A binder for this site on the CGGC domain-containing protein from Bacillota faces a surface crowded with acidic and basic side chains. Water already solvates such groups well, so covering them carries a cost that new interactions must repay. The binder here is a nanobody (VHH). All structures and binding effects described are predicted by computation, not measured.

Target sequence: MANVLIVACNKIRDISCIACLKCFKAAQLKEGEFARYDSVQIAGLSGCGDCPGLVMPKVGLVMEMADYLLQDVDAIHLATCMVRAKNTAACPIDLNDIKAKLEAKYGKPVVIGTHNY

Starting nanobody: QLQLVESGGGLVQAGGSLRLSCTASGFRRAMGWFRQGPGKEREFVASIFNSVGYEYYADSVKGRFTISRDNAKNTLYLQMNSLKSEDTAVYYCATNRRASSNFRKPENMAYWGKGTRVTVSS

Predicted complex (target, then binder):
């Protein structure tokens, strides 16, 4: 059972992916980037921390809460809406940079993407 | 409460191989191997997140060492091949319960075994 944290774009997730239903459905059906797991559970859903991007401190708060609740987090997914936000909302976040920083800080795999378009 | 016991250490010639084991009384989804050479601080060797099929190695051992685990036996393994004199150290298995723990950093581990000594003779 892979426990995954999803990080979504605060700006467009309520426009293009209402209530993150595509991410939850993709996890339920093991589709998109979740196809790599034998089984997957969404441990949490977080926003990006708003523009210009506060992903690192936001994930920091998530991990503090996960520690408090004894919730495992095995991988972090930067949701497909964050990928789309670059073009759709002129998002200044460099996803490859954030991926590298999260991997260095937490020593966990960080995957860009969740569901297919 | 969580107990970690390493075994399999010993004396080996350079170029040789050893397989270390770590038996755990309770298994975590992520575990790691660390080592402490003479006069040095503990350093990361390898980690495994079995639930996501993720293994990570220190550059100094990449290609020579393989981390694995047997969930049925609650045992973590470190296969060490092509051993060098600089691999001489006490080897520890370690883990933490915290999601925020970086299993590449010794200071982030809360549970340690007592260690097993590996000596590589030239």
């Amino acid at each position: 059972m892979a426990n995954v944290l999803i990080v979504a774009c605060n700006k467009i997730r309520d426009i293009s992916c209402i209530a993150c239903l595509k991410c939850f459905k993709a996890a339920q059906l093991k589709e998109g980037e979740f196809a790599r797991y034998d089984s997957v559970q969404i441990a949490g859903l977080s926003g990006c921390g708003d523009c210009p991007g506060l992903v690192m401190p936001k994930v920091g708060l998530v991990m503090e809460m996960a520690d408090y609740l004894l919730q495992d987090v095995d991988a972090i997914h930067l949701a497909t809406c964050m990928v789309r936000a670059k073009n759709t909302a002129a998002c200044p976040i460099d996803l490859n940079d954030i991926k590298a920083k999260l991997e260095a800080k937490y020593g966990k795999p960080v995957v860009i993407g969740t569901h297919n378009y | 409460q969580l107990q970690l016991v390493e075994s399999g250490g010993g004396l080996v010639q350079a170029g040789g191989s050893l397989r270390l084991s770590c038996t755990a009384s309770g298994f975590r989804r992520a575990m790691g191997w660390f080592r402490q050479g003479p006069g040095k601080e503990r350093e990361f060797v390898a980690s495994i997140f079995n639930s996501v099929g993720y293994e990570y190695y220190a550059d100094s051992v990449k290609g020579r060492f393989t981390i694995s685990r047997d969930n049925a036996k609650n045992t973590l393994y470190l296969q060490m091949n092509s051993l060098k004199s600089e691999d001489t150290a006490v080897y520890y298995c370690a883990t933490n319960r915290r999601a925020s723990s970086n299993f590449r950093k010794p200071e982030n581990m809360a549970y340690w075994g007592k260690g097993t000594r590996v000596t590589v003779s030239s």

Numbering runs sequentially along each chain, without an antibody scheme. Each design makes one substitution in the working design, the best so far, which is initially the starting nanobody.

## Design 1: A30→N

Binder A30 has no steady contact with the target. Replacing it with asparagine gives a predicted loss, and the starting design stays. The model cannot place this variant reliably, so contacts offer no explanation.

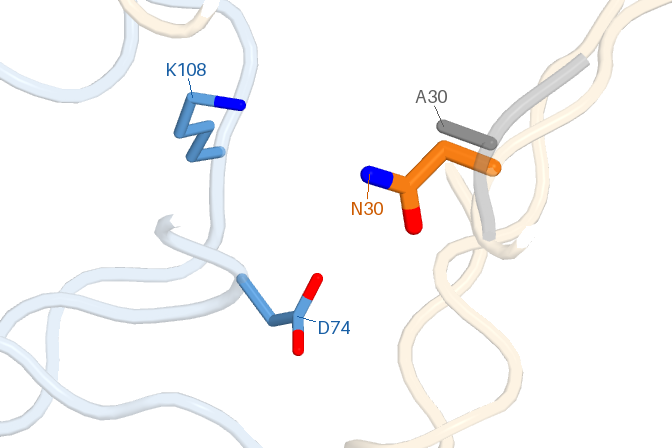
A30→N near target D74 and K108, with the old side chain gray, the new one orange and target residues blue. Throughout, dashed lines are the polar contacts of just the one model drawn; a bond that most other predictions lack is treated as absent in the text.

## Design 2: A99→Y

Binder A99 rests against target V73, and its backbone hydrogen-bonds to target D67 and K108. Tyrosine here is disfavored by the calculation. No dependable complex emerges. Backbone hydrogen bonds require close approach, which may leave too little room for a ring.

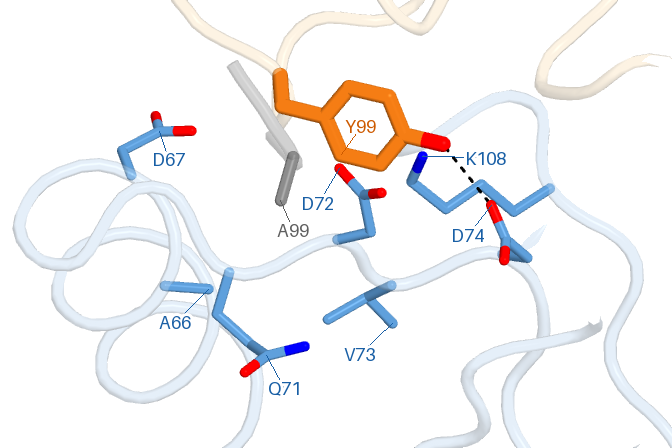
A99→Y among target D67, V73 and K108.

## Design 3: N102→H

Binder N102 hydrogen-bonds to the backbone of target A104 and K105 and lies against K105 and Y106. The histidine variant is less likely to bind, by the model. Its placement is uncertain, but the ring plausibly cannot reproduce the amide's hydrogen-bond geometry.

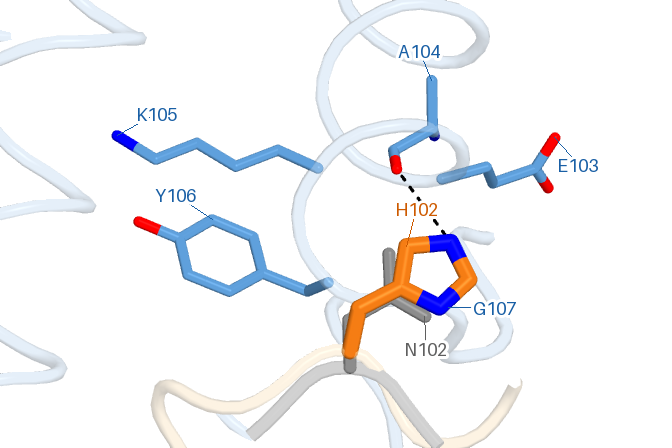
N102→H beside target A104, K105 and Y106.

## Design 4: G53→K

Binder G53 has no side chain and no lasting target contact. Lysine brings a large predicted gain. It forms a salt bridge with target D38, while binder V52 gains contact with target P109, and binder Y54 with target K108. The long, positive side chain probably helps by reaching an unused carboxylate and settling the surrounding loop. This becomes the working design.

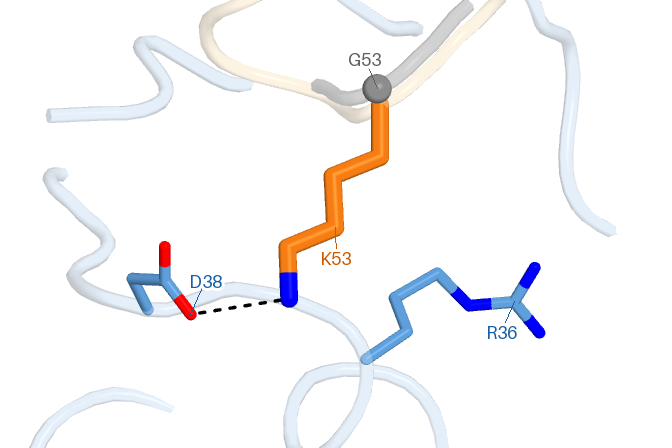
G53→K near target R36 and D38.

## Design 5: K53→D

Aspartate replaces binder K53, the partner of target D38. The substitution is expected to reduce affinity. The salt bridge disappears, and D53 finds no steady partner, as is reasonable for one acid near another. Lysine stays.

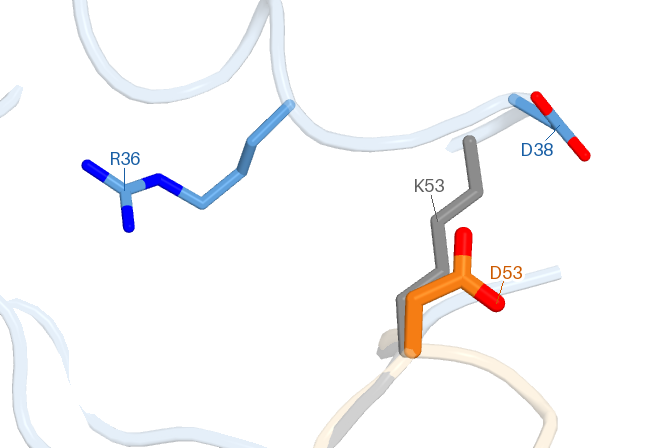
K53→D with target R36 and D38.

## Design 6: N102→Q

Glutamine lengthens by one methylene the binder amide that bonds to the backbone of target A104 and K105. The calculation strongly disfavors it and yields no trustworthy arrangement. Taken with histidine, this suggests that the position needs asparagine's particular reach and shape, beyond mere polarity.

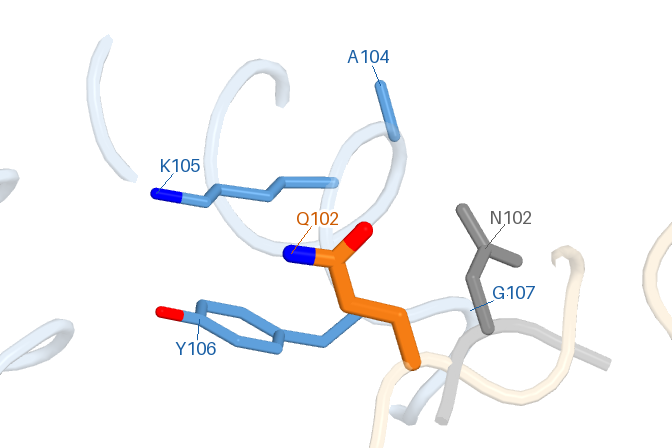
N102→Q alongside target A104, K105 and Y106.

## Design 7: V52→W

Binder V52 nestles among target A2, Y37, D74 and P109. With tryptophan there, the nanobody is expected to be a much weaker binder. Its position on the target is unresolved. A space suited to valine probably cannot hold an indole ring.

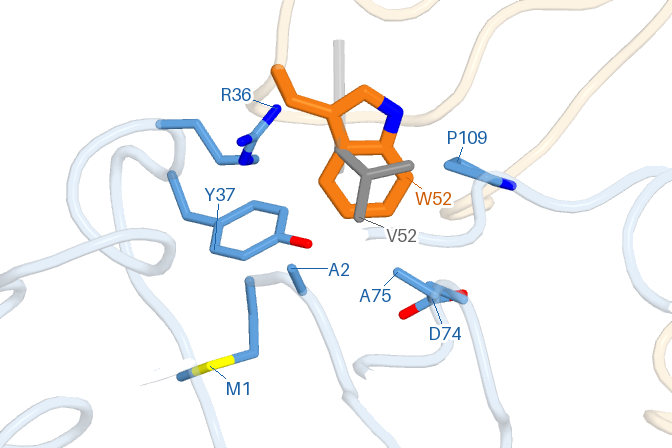
V52→W amid target A2, Y37, D74 and P109.

## Design 8: Y54→V

Binder Y54 leans on target K108 and P109. Valine leaves predicted binding about the same, and the working design keeps tyrosine. V54 touches only P109. Elsewhere, binder F49, V52 and R104 lose contact with target K108, A2 and G107, respectively, while binder S100 meets target Y106. The ring seems dispensable, and the contacts can apparently shift at little net cost.

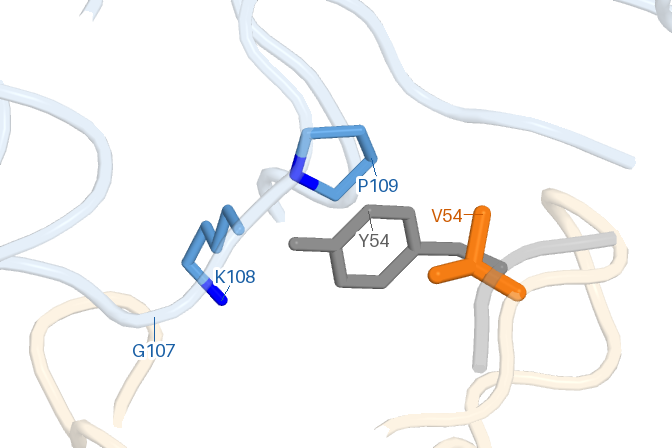
Y54→V next to target K108 and P109.

## Design 9: A99→K

Lysine replaces binder A99, which touches target V73 and bonds through its backbone to D67 and K108. The predicted loss is large, with no reliable bound structure. Although target acids lie nearby, crowding or repulsion from target K108 may outweigh their attraction.

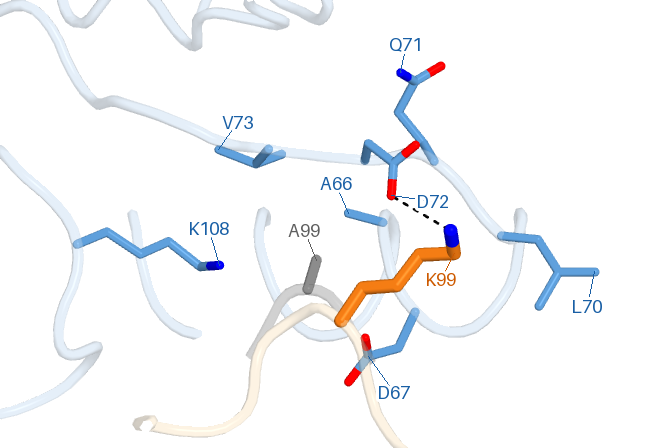
A99→K near target D67, D72, V73 and K108.

## Design 10: R104→E

Binder R104 lies against target G107 without forming a salt bridge. Reversing its charge makes the design far less likely to bind, by the model. The complex is too uncertain to interpret, and the modest original contact does not explain so large an effect. Repulsion from nearby target E103 is one possibility.

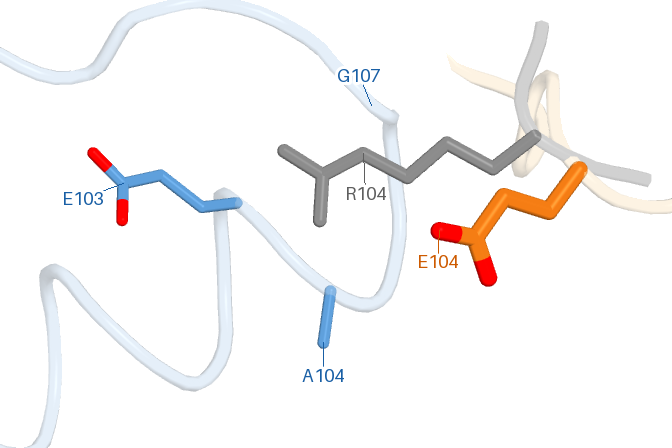
R104→E overlaid on the working design's pose, with target E103, A104 and G107.

## Design 11: S100→Y

Binder S100 hydrogen-bonds to target D67 through both backbone and side chain. Tyrosine is expected to reduce affinity sharply, and the model finds no convincing fit. Its hydroxyl sits at the far end of a bulky ring, probably too distant from the backbone to share the same carboxylate.

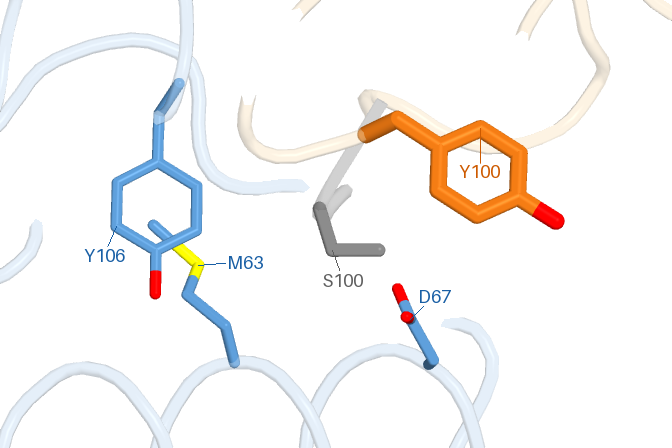
S100→Y superimposed on the working design's pose, near target M63, D67 and Y106.

## Design 12: A99→E

Glutamate takes the place of binder A99, beside target D67, V73 and K108. This design is strongly disfavored by the calculation and has no well-defined placement. Repulsion from D67 may contribute, but aromatic, positive and negative replacements all fare worse than alanine, making size the simplest shared explanation.

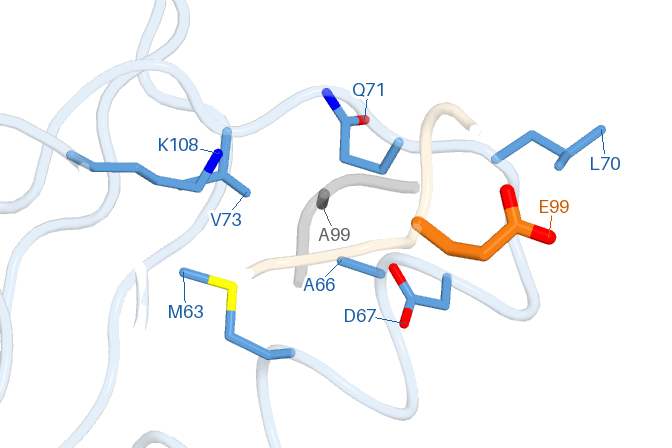
A99→E laid onto the working design's pose, among target D67, V73 and K108.

## Design 13: R98→L

In the working design, binder R98 touches target D67 but lacks the salt bridge it makes in the starting complex. The leucine variant is expected to be a stronger binder. L98 also touches D67, so the contacts do not explain the difference. Perhaps leucine costs less to desolvate and immobilize than an unpaired arginine. L98 joins K53 in the working design.

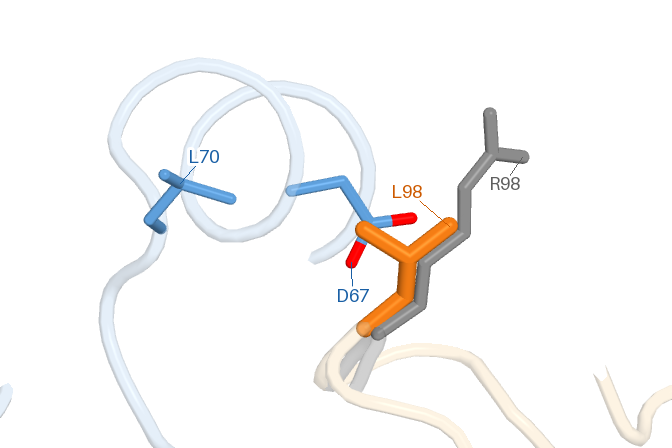
R98→L beside target D67 and L70.

## Design 14: A30→N

Binder A30, still without a steady target contact, is changed to asparagine with K53 and L98 present. The result is a predicted gain. N30 hydrogen-bonds to target D74, its amide being a suitable donor for a carboxylate. Since the same substitution is disfavored in design 1, its value appears to depend on context: the intervening substitutions may position the binder so that this bond can form. N30 is carried forward.

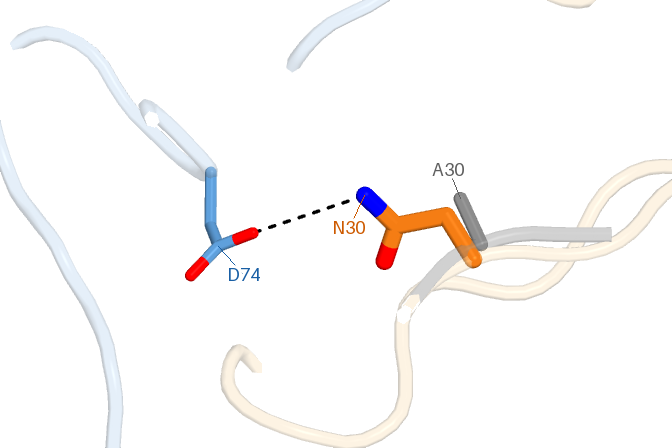
A30→N with target D74.

## Design 15: F49→I

Binder F49 sits against target K108. Isoleucine produces no appreciable change in predicted affinity, so phenylalanine stays. I49 touches target K108 and D74, and binder Y54 picks up contact with K108. Nonpolar bulk seems sufficient here, whether aromatic or branched.

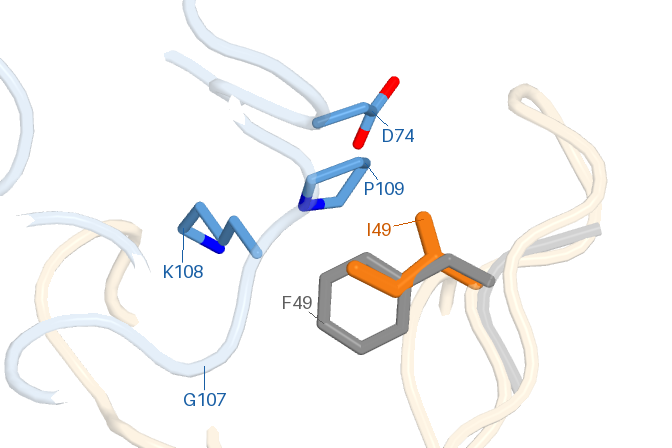
F49→I near target D74 and K108.

## Design 16: L98→D

Aspartate replaces binder L98, which rests on target D67. A large predicted loss follows, and the binder has no dependable orientation. Two adjacent carboxylates would repel and be costly to shield from water, which may explain why this position accepts leucine or arginine more readily.

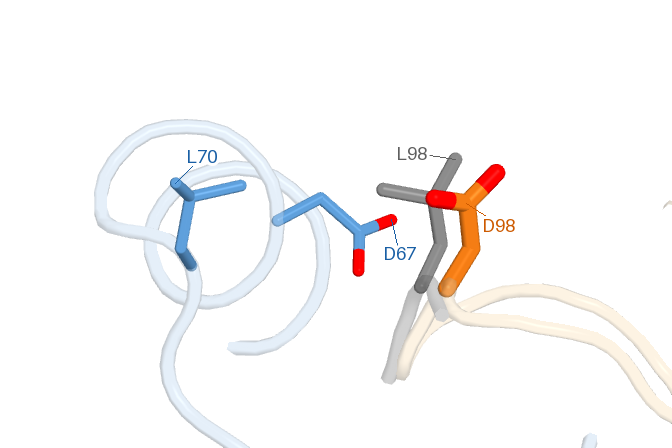
L98→D alongside target D67 and L70.

## Design 17: S100→N

Asparagine replaces binder S100, whose backbone and hydroxyl both engage target D67. The design is expected to be a far weaker binder. N100 keeps a side-chain hydrogen bond to D67, touches target M63 and bonds to the backbone of target Q71 and V73. However, binder positions 99 and 100 both lose their backbone bonds to D67, and binder A99 and R97 stop packing against V73 and target L70, respectively. Like tyrosine, asparagine may be too large for the loop's close fit, and its new contacts apparently cannot compensate.

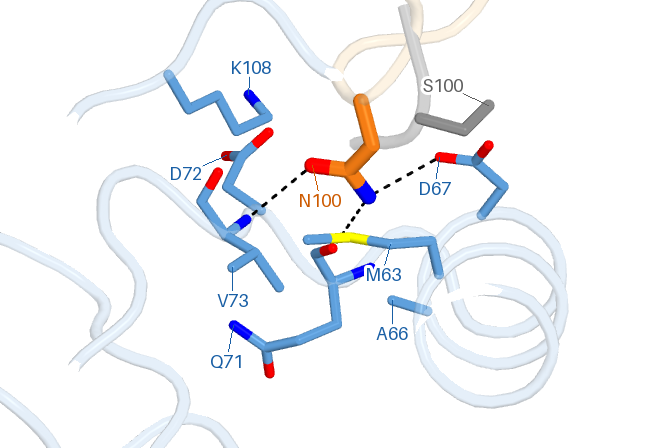
S100→N among target M63, D67, Q71 and V73.

## What this target wants

The best design overall is A30→N/G53→K/R98→L, a large predicted gain over the start.

Final sequence: QLQLVESGGGLVQAGGSLRLSCTASGFRRNMGWFRQGPGKEREFVASIFNSVKYEYYADSVKGRFTISRDNAKNTLYLQMNSLKSEDTAVYYCATNRLASSNFRKPENMAYWGKGTRVTVSS

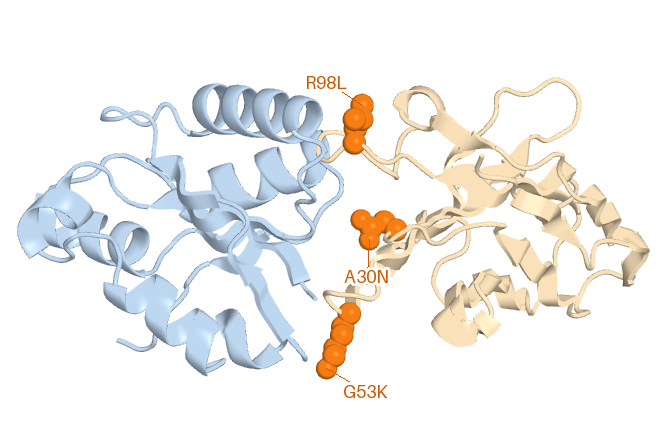
The final complex, with the target pale blue, the binder pale orange and side chains that differ from the start as orange spheres.

The predictions favor positive charges and hydrogen-bond donors aimed at the target's acidic loop residues. Binder K53 pairs with target D38, R29 with D72 and D74, and R97 with D72, while binder S51 and N30 hydrogen-bond to D74. N30 helps only in the later background, and the roles of R29, S51 and R97 rest on modelled contacts alone.

Along the target's helices, the predictions favor close fit: small A99 and S100 to bring the binder backbone up to target D67, neutral leucine at binder position 98, and asparagine at 102 to meet the target backbone. Binder position 52 suits compact valine, whereas 49 and 54 tolerate branched aliphatic side chains in place of rings.

By the model, the things to avoid are added bulk at binder positions 52, 99, 100 and 102, and acids at 53, 98 and 104. Extra side-chain contacts appear to be a poor trade for the backbone hydrogen bonds to target D67.